Scientist: The target is a response regulator from Cystobacterineae.

Target sequence: MGPVLIVDDEFGIVEAVRDLLSDEGYRTATALNGRDALERMRQERPSMILLDYMMPVLNGPGVLESMQKDPALRDVPVVMMSASPPDFWQHLPCAGFLPKPFDIEQLLDVVRRMIGPPPLTH

Starting minibinder sequence: HIPTPGESEEMERRRAEDRARRRKEYQEELPFLLQERKELLKLPDDGANARRLAEVKREIMHARLQIAQLR

Backbone model:
């Protein structure tokens, strides 16, 4: 199972989400912008991506667009994170949406829905 | 029922004030949680201490998550 890739320009969010998912038994990888996220994806194909909508350098929609053009990545489930979801989010090539601010339960629920429970919880 | 520009600005200010207040509450709580974790790490690793340590670690992670999101 590939890592859950966590992409957000806010280091505090990335660190907190990484720590929460790692504590639950998921493998994780992190990126602080869309360009680094795409590089991480090329290094190791993630099982899913938690992708911030608003980021400098390359934003969430830009990452989605790049992934759609790459046959190796277009099937990786993406859950977008945003404080202000756009009305058209259901037309984006993503598997779900996680509104900010989210709590631990919301995060774990969405991850389990996308890739199932962690193998280490038993 | 679209709010006017003045109403939108007031709504945004009130939301920002709420975020700041909630963020401050977590910021004030975090040192106490960190101190409790430190004290628990000194105790024997028995069932009750282990359960409380796990709870405190989760509370720390939650507080940090909220502080980061409520900017």
């Amino acid at each position: 199972m590939g890592p859950v890739l966590i992409v957000d320009d806010e280091f505090g969010i990335v660190e907190a989400v990484r720590d929460l998912l790692s504590d639950e038994g998921y493998r994780t990888a992190t990126a602080l912008n869309g360009r680094d996220a795409l590089e991480r994806m090329r290094q190791e194909r993630p099982s899913m991506i938690l992708l911030d909508y608003m980021m400098p350098v390359l934003n969430g929609p830009g990452v989605l667009e790049s992934m759609q053009k790459d046959p190796a990545l277009r099937d990786v489930p993406v859950v977008m994170m945003s404080a202000s979801p756009p009305d058209f989010w259901q037309h984006l090539p993503c598997a779900g949406f996680l509104p900010k601010p989210f709590d631990i339960e919301q995060l774990l629920d969405v991850v389990r829905r996308m890739i199932g429970p962690p193998p280490l919880t038993h | 029922h679209i709010p006017t520009p003045g109403e939108s600005e007031e709504m945004e200010r009130r939301r920002a004030e709420d975020r700041a207040r909630r963020r401050k509450e977590y910021q004030e709580e975090l040192p106490f949680l960190l101190q409790e974790r430190k004290e628990l790490l000194k105790l024997p690793d028995d069932g009750a201490n282990a359960r409380r340590l796990a709870e405190v670690k989760r509370e720390i992670m939650h507080a940090r998550l909220q502080i980061a999101q409520l900017r």

Colleague: The structures here are computed, so every effect on binding is a prediction, not a measurement.

Scientist: The first trial is R64K. Arg64, on the binder's second helix, only grazes target Ala16. What does lysine do?

Colleague: Predicted affinity stays about level. Lysine grazes Ala16 too and keeps the positive charge, so the interface probably sees little difference. The starting design remains the parent, the best design so far.

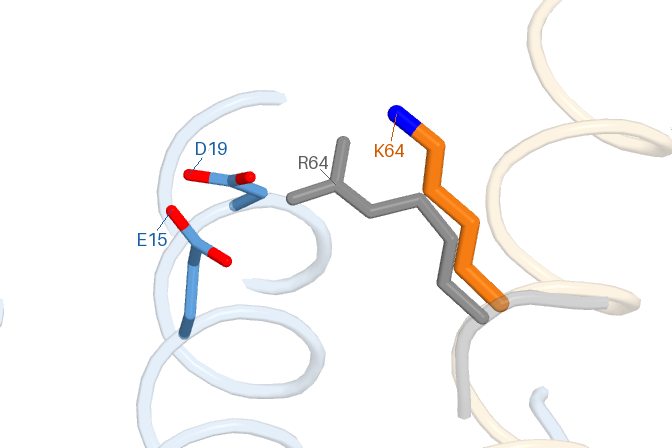
R64K near target Glu15 and Asp19, with the old side chain gray, the new one orange and target residues blue. Throughout, dashed lines are the polar contacts of just the one model drawn; the description keeps to bonds found in a majority of the models.

Scientist: On the same helix, Ala68 rests against target Gly12 and Ile13. How does A68L fare?

Colleague: It ranks far lower, and no reliable binding pose emerges. Glycine lets a neighboring helix approach closely, so there may be room for a methyl group but not for leucine.

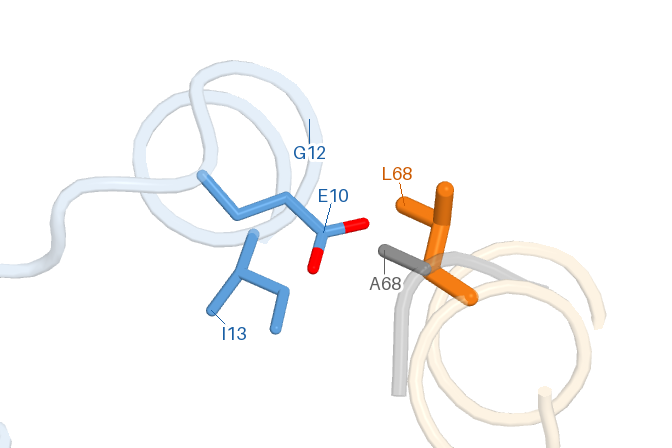
A68L with target Glu10, Gly12 and Ile13.

Scientist: And M61Y? That second-helix methionine lies against target Leu20 and Asp23.

Colleague: It roughly ties with the parent. Tyrosine keeps both contacts and reaches target Asp19, but covering more surface apparently isn't enough. Methionine stays.

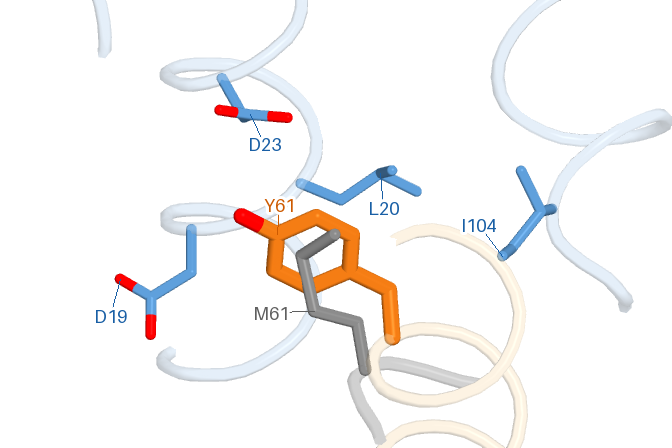
M61Y with target Asp19, Leu20, Asp23 and Ile104.

Scientist: One turn along, Leu65 nestles against target Ala16, Phe102 and Asp103. What about L65V?

Colleague: The variant is predicted to bind far more weakly, and its placement is uncertain. Valine is still hydrophobic, but it is shorter and branches near the backbone, so it probably cannot fill the same space.

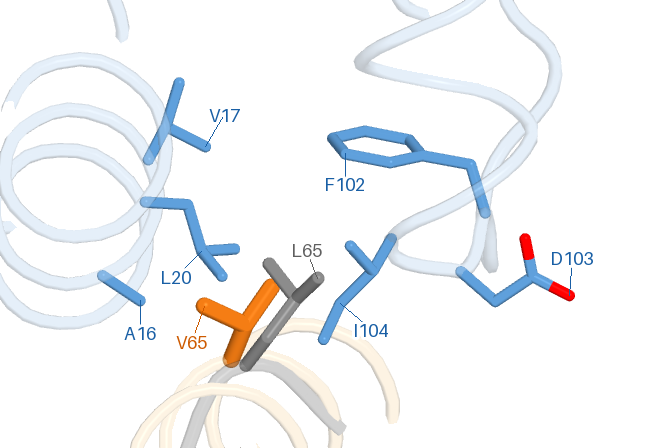
L65V laid onto the parent's pose, with target Ala16, Leu20, Phe102 and Asp103.

Scientist: Arg58, also on the second helix, forms a salt bridge with target Glu24 and leans on target Ile104. What happens with R58E?

Colleague: It comes out far behind in the prediction, without a dependable pose. Reversing the charge likely turns attraction to Glu24 into repulsion.

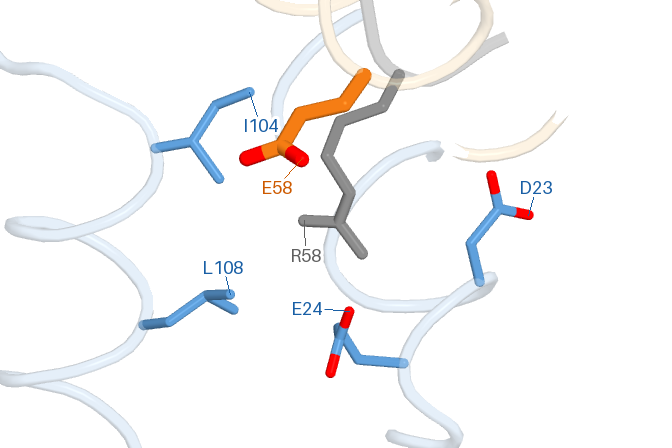
R58E with target Asp23, Glu24, Ile104 and Leu108.

Scientist: On the binder's first helix, Arg19 has no lasting contact with the target. What does R19Y do?

Colleague: Predicted affinity increases, and this becomes the parent. Tyrosine brushes target Lys100 and Pro101, while binder Leu65 gains contact with target Leu20. Aromatic rings pair well with proline, which may help, though such light contact makes that explanation tentative.

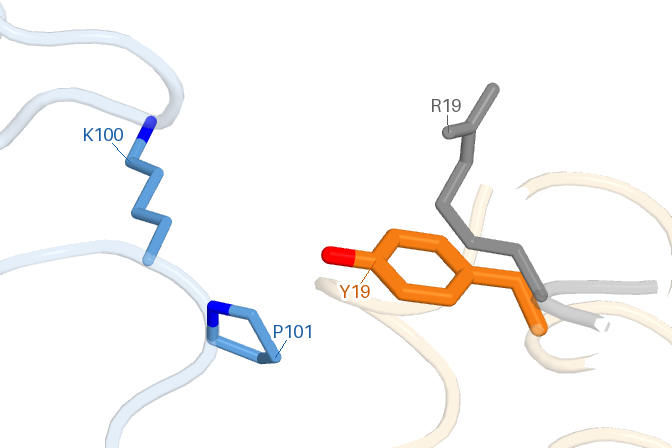
R19Y with target Lys100 and Pro101.

Scientist: Gln69, ending the second helix, touches target Ile13, Pro101 and Phe102 and hydrogen-bonds to the Phe102 backbone. How does Q69A compare?

Colleague: It is expected to be a far weaker binder, and it has no trustworthy pose. Alanine's side chain cannot make that hydrogen bond and is probably too small to preserve the surrounding packing.

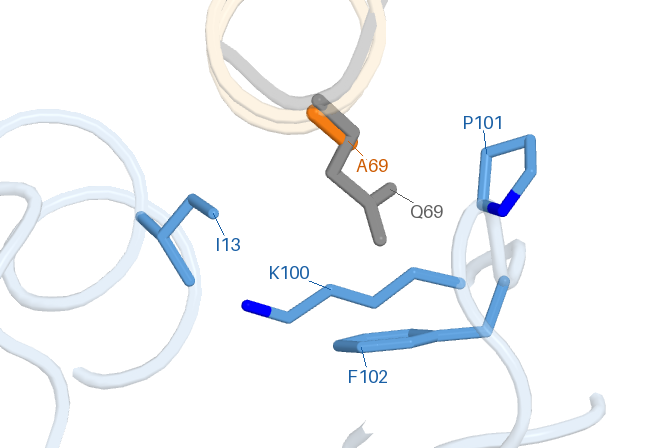
Q69A laid onto the parent's pose, with target Ile13, Lys100, Pro101 and Phe102.

Scientist: Back to binder Arg58, paired with target Glu24 and lying on Ile104. What about R58A?

Colleague: That ranks far lower. The salt bridge disappears, alanine scarcely reaches Ile104, and binder His62 loses its own contact with Ile104. With no negative charge introduced, the cost probably reflects lost interactions, though this trial can't separate charge from packing.

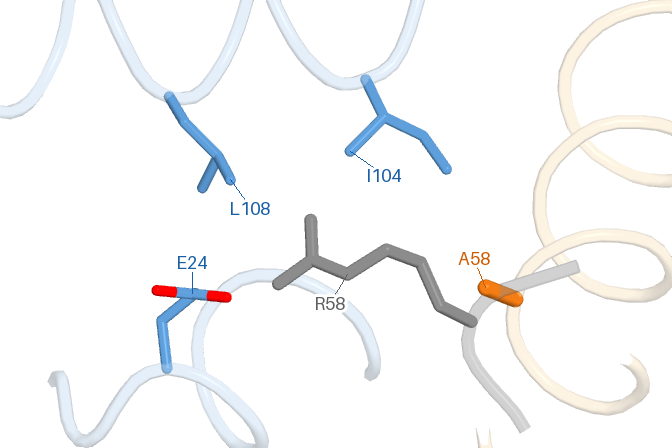
R58A with target Glu24, Ile104 and Leu108.

Scientist: In the parent, His62 on the second helix sits against target Ile104. And with H62Y?

Colleague: Predicted affinity decreases. Tyrosine keeps Ile104 and adds target Asp103, so the contacts alone don't explain the drop. The larger ring may be an awkward fit.

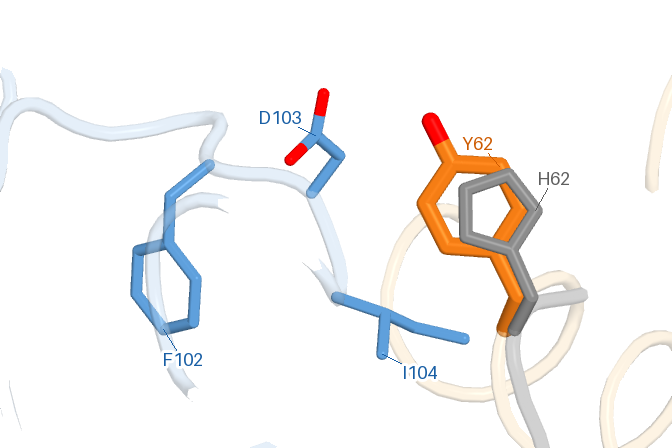
H62Y with target Phe102, Asp103 and Ile104.

Scientist: What does M61H do, given that the methionine touches target Leu20 and Asp23?

Colleague: It comes out ahead in the prediction and joins R19Y in the parent. Histidine keeps those contacts, adds target Asp19 and hydrogen-bonds to Asp23. Binder Leu65 also trades target Leu20 for Ile104. Tyrosine at position 61 reaches the same residues without a gain, so the hydrogen bond is the likely advantage.

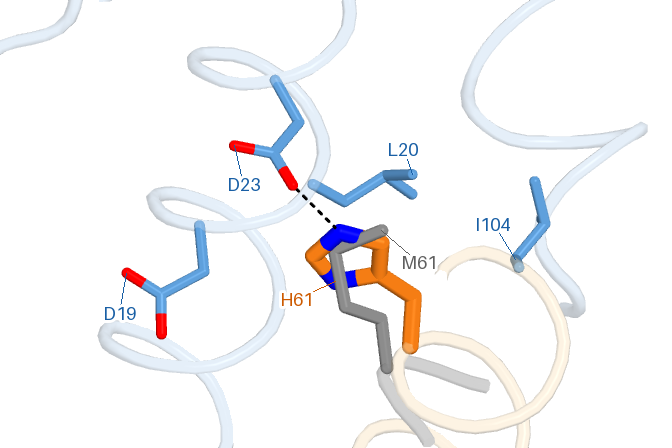
M61H with target Asp19, Leu20, Asp23 and Ile104.

Scientist: Binder Leu65 now lies among target Ala16, Phe102, Asp103 and Ile104. How about L65Q?

Colleague: It is predicted to bind much more weakly and cannot be placed reliably. A polar amide probably suits this largely hydrophobic patch poorly. Together with valine, it suggests the site needs both leucine's shape and its nonpolar character.

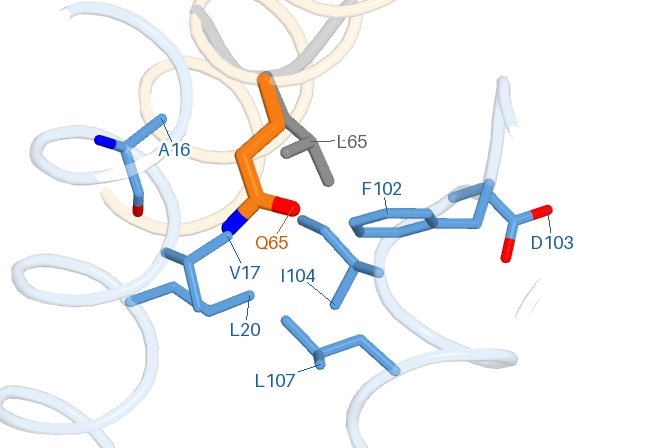
L65Q laid onto the parent's pose, with target Ala16, Phe102, Asp103 and Ile104.

Scientist: What if binder His62, against target Ile104, takes the substitution H62V?

Colleague: The ranking hardly moves, so histidine stays. Valine maintains the Ile104 contact, suggesting that a ring isn't required. Binder Arg64 gains salt bridges to target Glu15 and Asp19, but with no net predicted benefit.

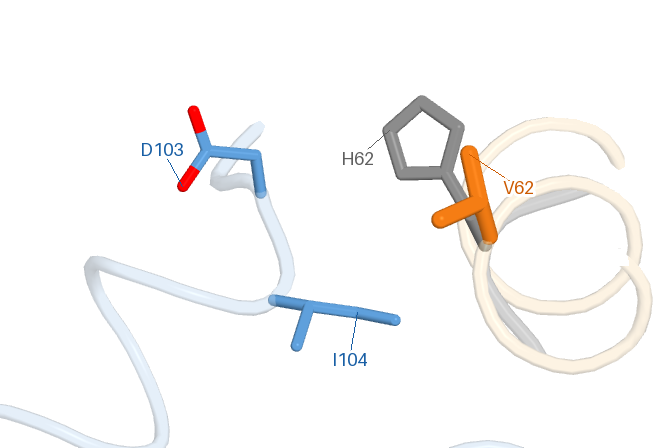
H62V with target Asp103 and Ile104.

Scientist: Leu70, in the binder's tail, only skims target Pro101 in this parent. What does L70W give?

Colleague: A large decrease in predicted affinity. Tryptophan lies more fully against Pro101 and binder Arg64 pairs with target Asp19, but binder Leu65 loses target Ala16. Accommodating the bulky ring may disturb how the helix sits.

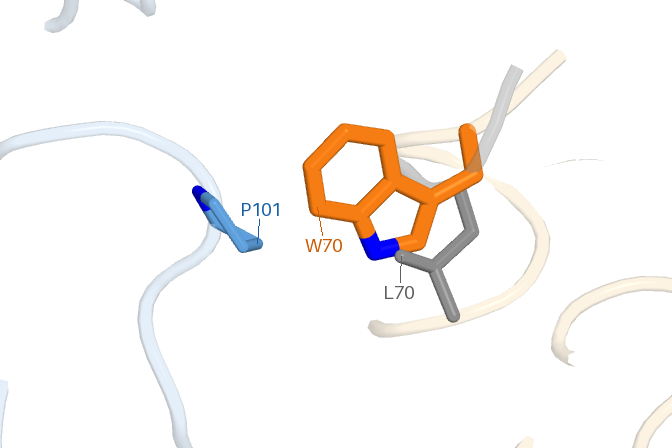
L70W with target Pro101.

Scientist: And L70K, at that same light contact with target Pro101?

Colleague: It also falls far behind in the prediction. Lysine grazes target Glu10 instead, and binder Arg71 loses its salt bridge to that residue. Binder Leu65 again loses target Ala16, although binder Arg64 pairs with target Glu15 and Asp19. The added charge may misalign the tail, and leucine is kept.

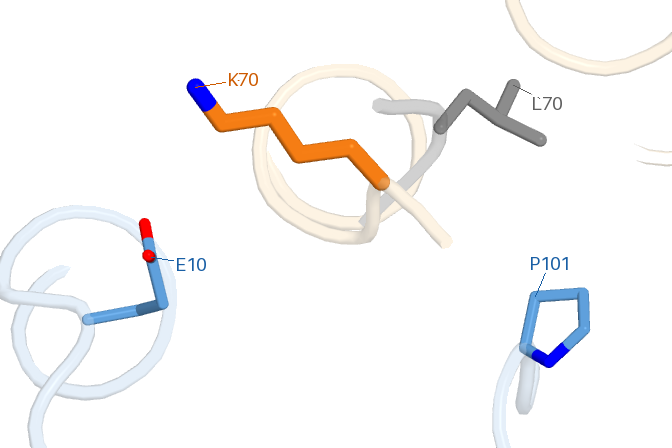
L70K with target Glu10 and Pro101.

Scientist: Binder Tyr19 now rests on target Pro101. What follows from Y19N?

Colleague: The variant is expected to be a weaker binder. Asparagine makes no persistent target contact, and binder Leu65 loses target Ala16 while binder Arg64 pairs with target Asp19. This supports the idea that tyrosine's ring gives the first helix a useful foothold.

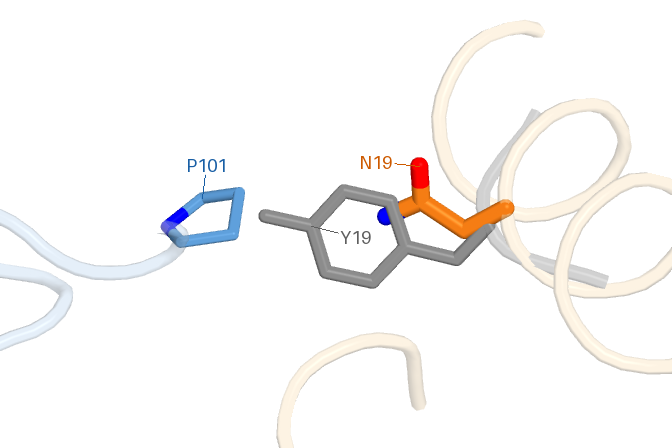
Y19N with target Pro101.

Scientist: How does H62E fare, replacing the histidine that meets target Ile104?

Colleague: It is predicted to bind more tightly and becomes the parent. Glutamate contacts target Asp103 and Ile104 and hydrogen-bonds to the Ile104 backbone. An acid beside Asp103 might look unfavorable, but backbone NH groups at the start of a helix are good partners for a carboxylate. Histidine, tyrosine and valine show no such bond, so it probably explains the gain.

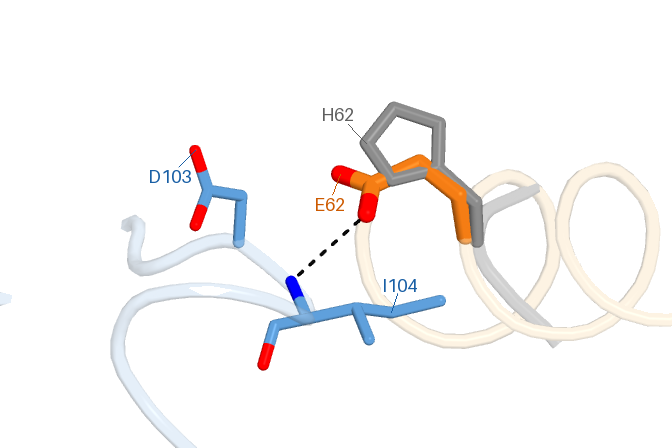
H62E with target Asp103 and Ile104.

Scientist: In this parent, binder Arg58 touches target Ile104 but shows no salt bridge to Glu24. What about R58V?

Colleague: Predicted affinity is about unchanged, and arginine stays. Valine only brushes Ile104. Perhaps binder Glu62 now secures this region, making position 58 less important. The alanine and glutamate trials have different parents, however, so valine's own effect can't be separated from that context.

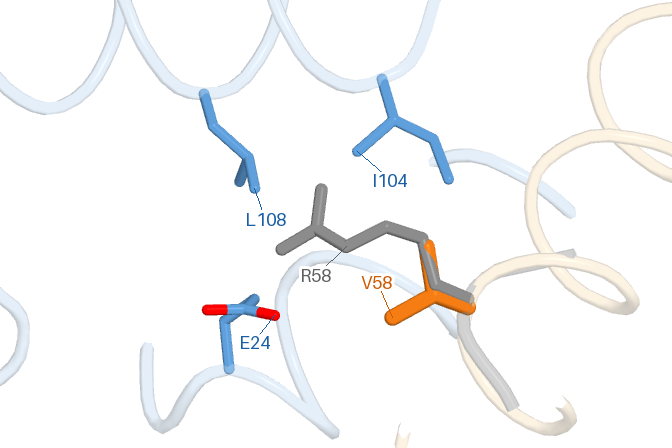
R58V with target Glu24, Ile104 and Leu108.

Scientist: Binder Gln69 still meets target Ile13, Pro101 and Phe102, with its hydrogen bond to the Phe102 backbone. What does Q69F do?

Colleague: It ranks far lower. Phenylalanine touches the same residues plus target Lys100, but cannot form the hydrogen bond, and binder Tyr19 and Leu70 both lose target Pro101. As with alanine, the missing bond probably matters, and the ring may also crowd out its neighbors.

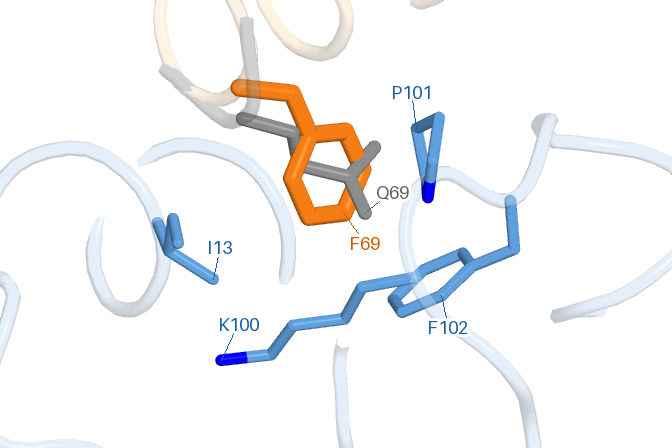
Q69F with target Ile13, Lys100, Pro101 and Phe102.

Scientist: Which variant ranks highest overall?

Colleague: The one carrying R19Y, M61H and H62E, which is predicted to bind far more tightly than the start and has a confidently modeled interface.

Its sequence: HIPTPGESEEMERRRAEDYARRRKEYQEELPFLLQERKELLKLPDDGANARRLAEVKREIHEARLQIAQLR

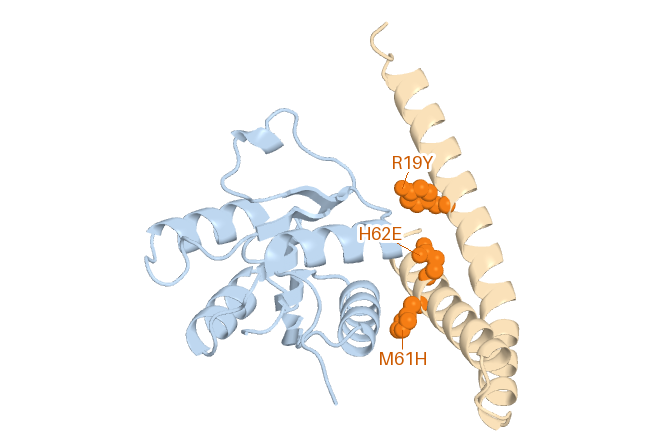
The whole final complex, with the target pale blue, the binder pale orange and side chains that differ from the start as orange spheres.

Scientist: So what does this target want from a binder?

Colleague: The predictions favor a helix that combines closely fitted hydrophobic side chains with well-placed hydrogen bonds. On the binder, that means leucine at 65 for the patch around target Ala16 and Phe102, a small alanine at 68 against target Gly12 and Ile13, and glutamine at 69 for the target's Phe102 backbone. They also favor histidine at 61 bonding to target Asp23, glutamate at 62 bonding to the target's Ile104 backbone, and tyrosine at 19 with leucine at 70 around target Pro101. Binder Gln66 bonds to the target's Phe102 backbone and binder Arg71 pairs with target Glu10, though no trial varies either.

The predictions disfavor bulk at 68, a shorter or polar residue at 65, and losing the hydrogen bond at 69. They also weigh against tryptophan or lysine at 70, tyrosine at 62 and asparagine at 19. At 58, arginine is the safest choice: alanine and glutamate are costly in earlier parents, while valine is tolerated alongside Glu62. Extra contact alone often brings no predicted gain, and the favored side chains meet a specific partner while leaving the rest of the interface largely in place.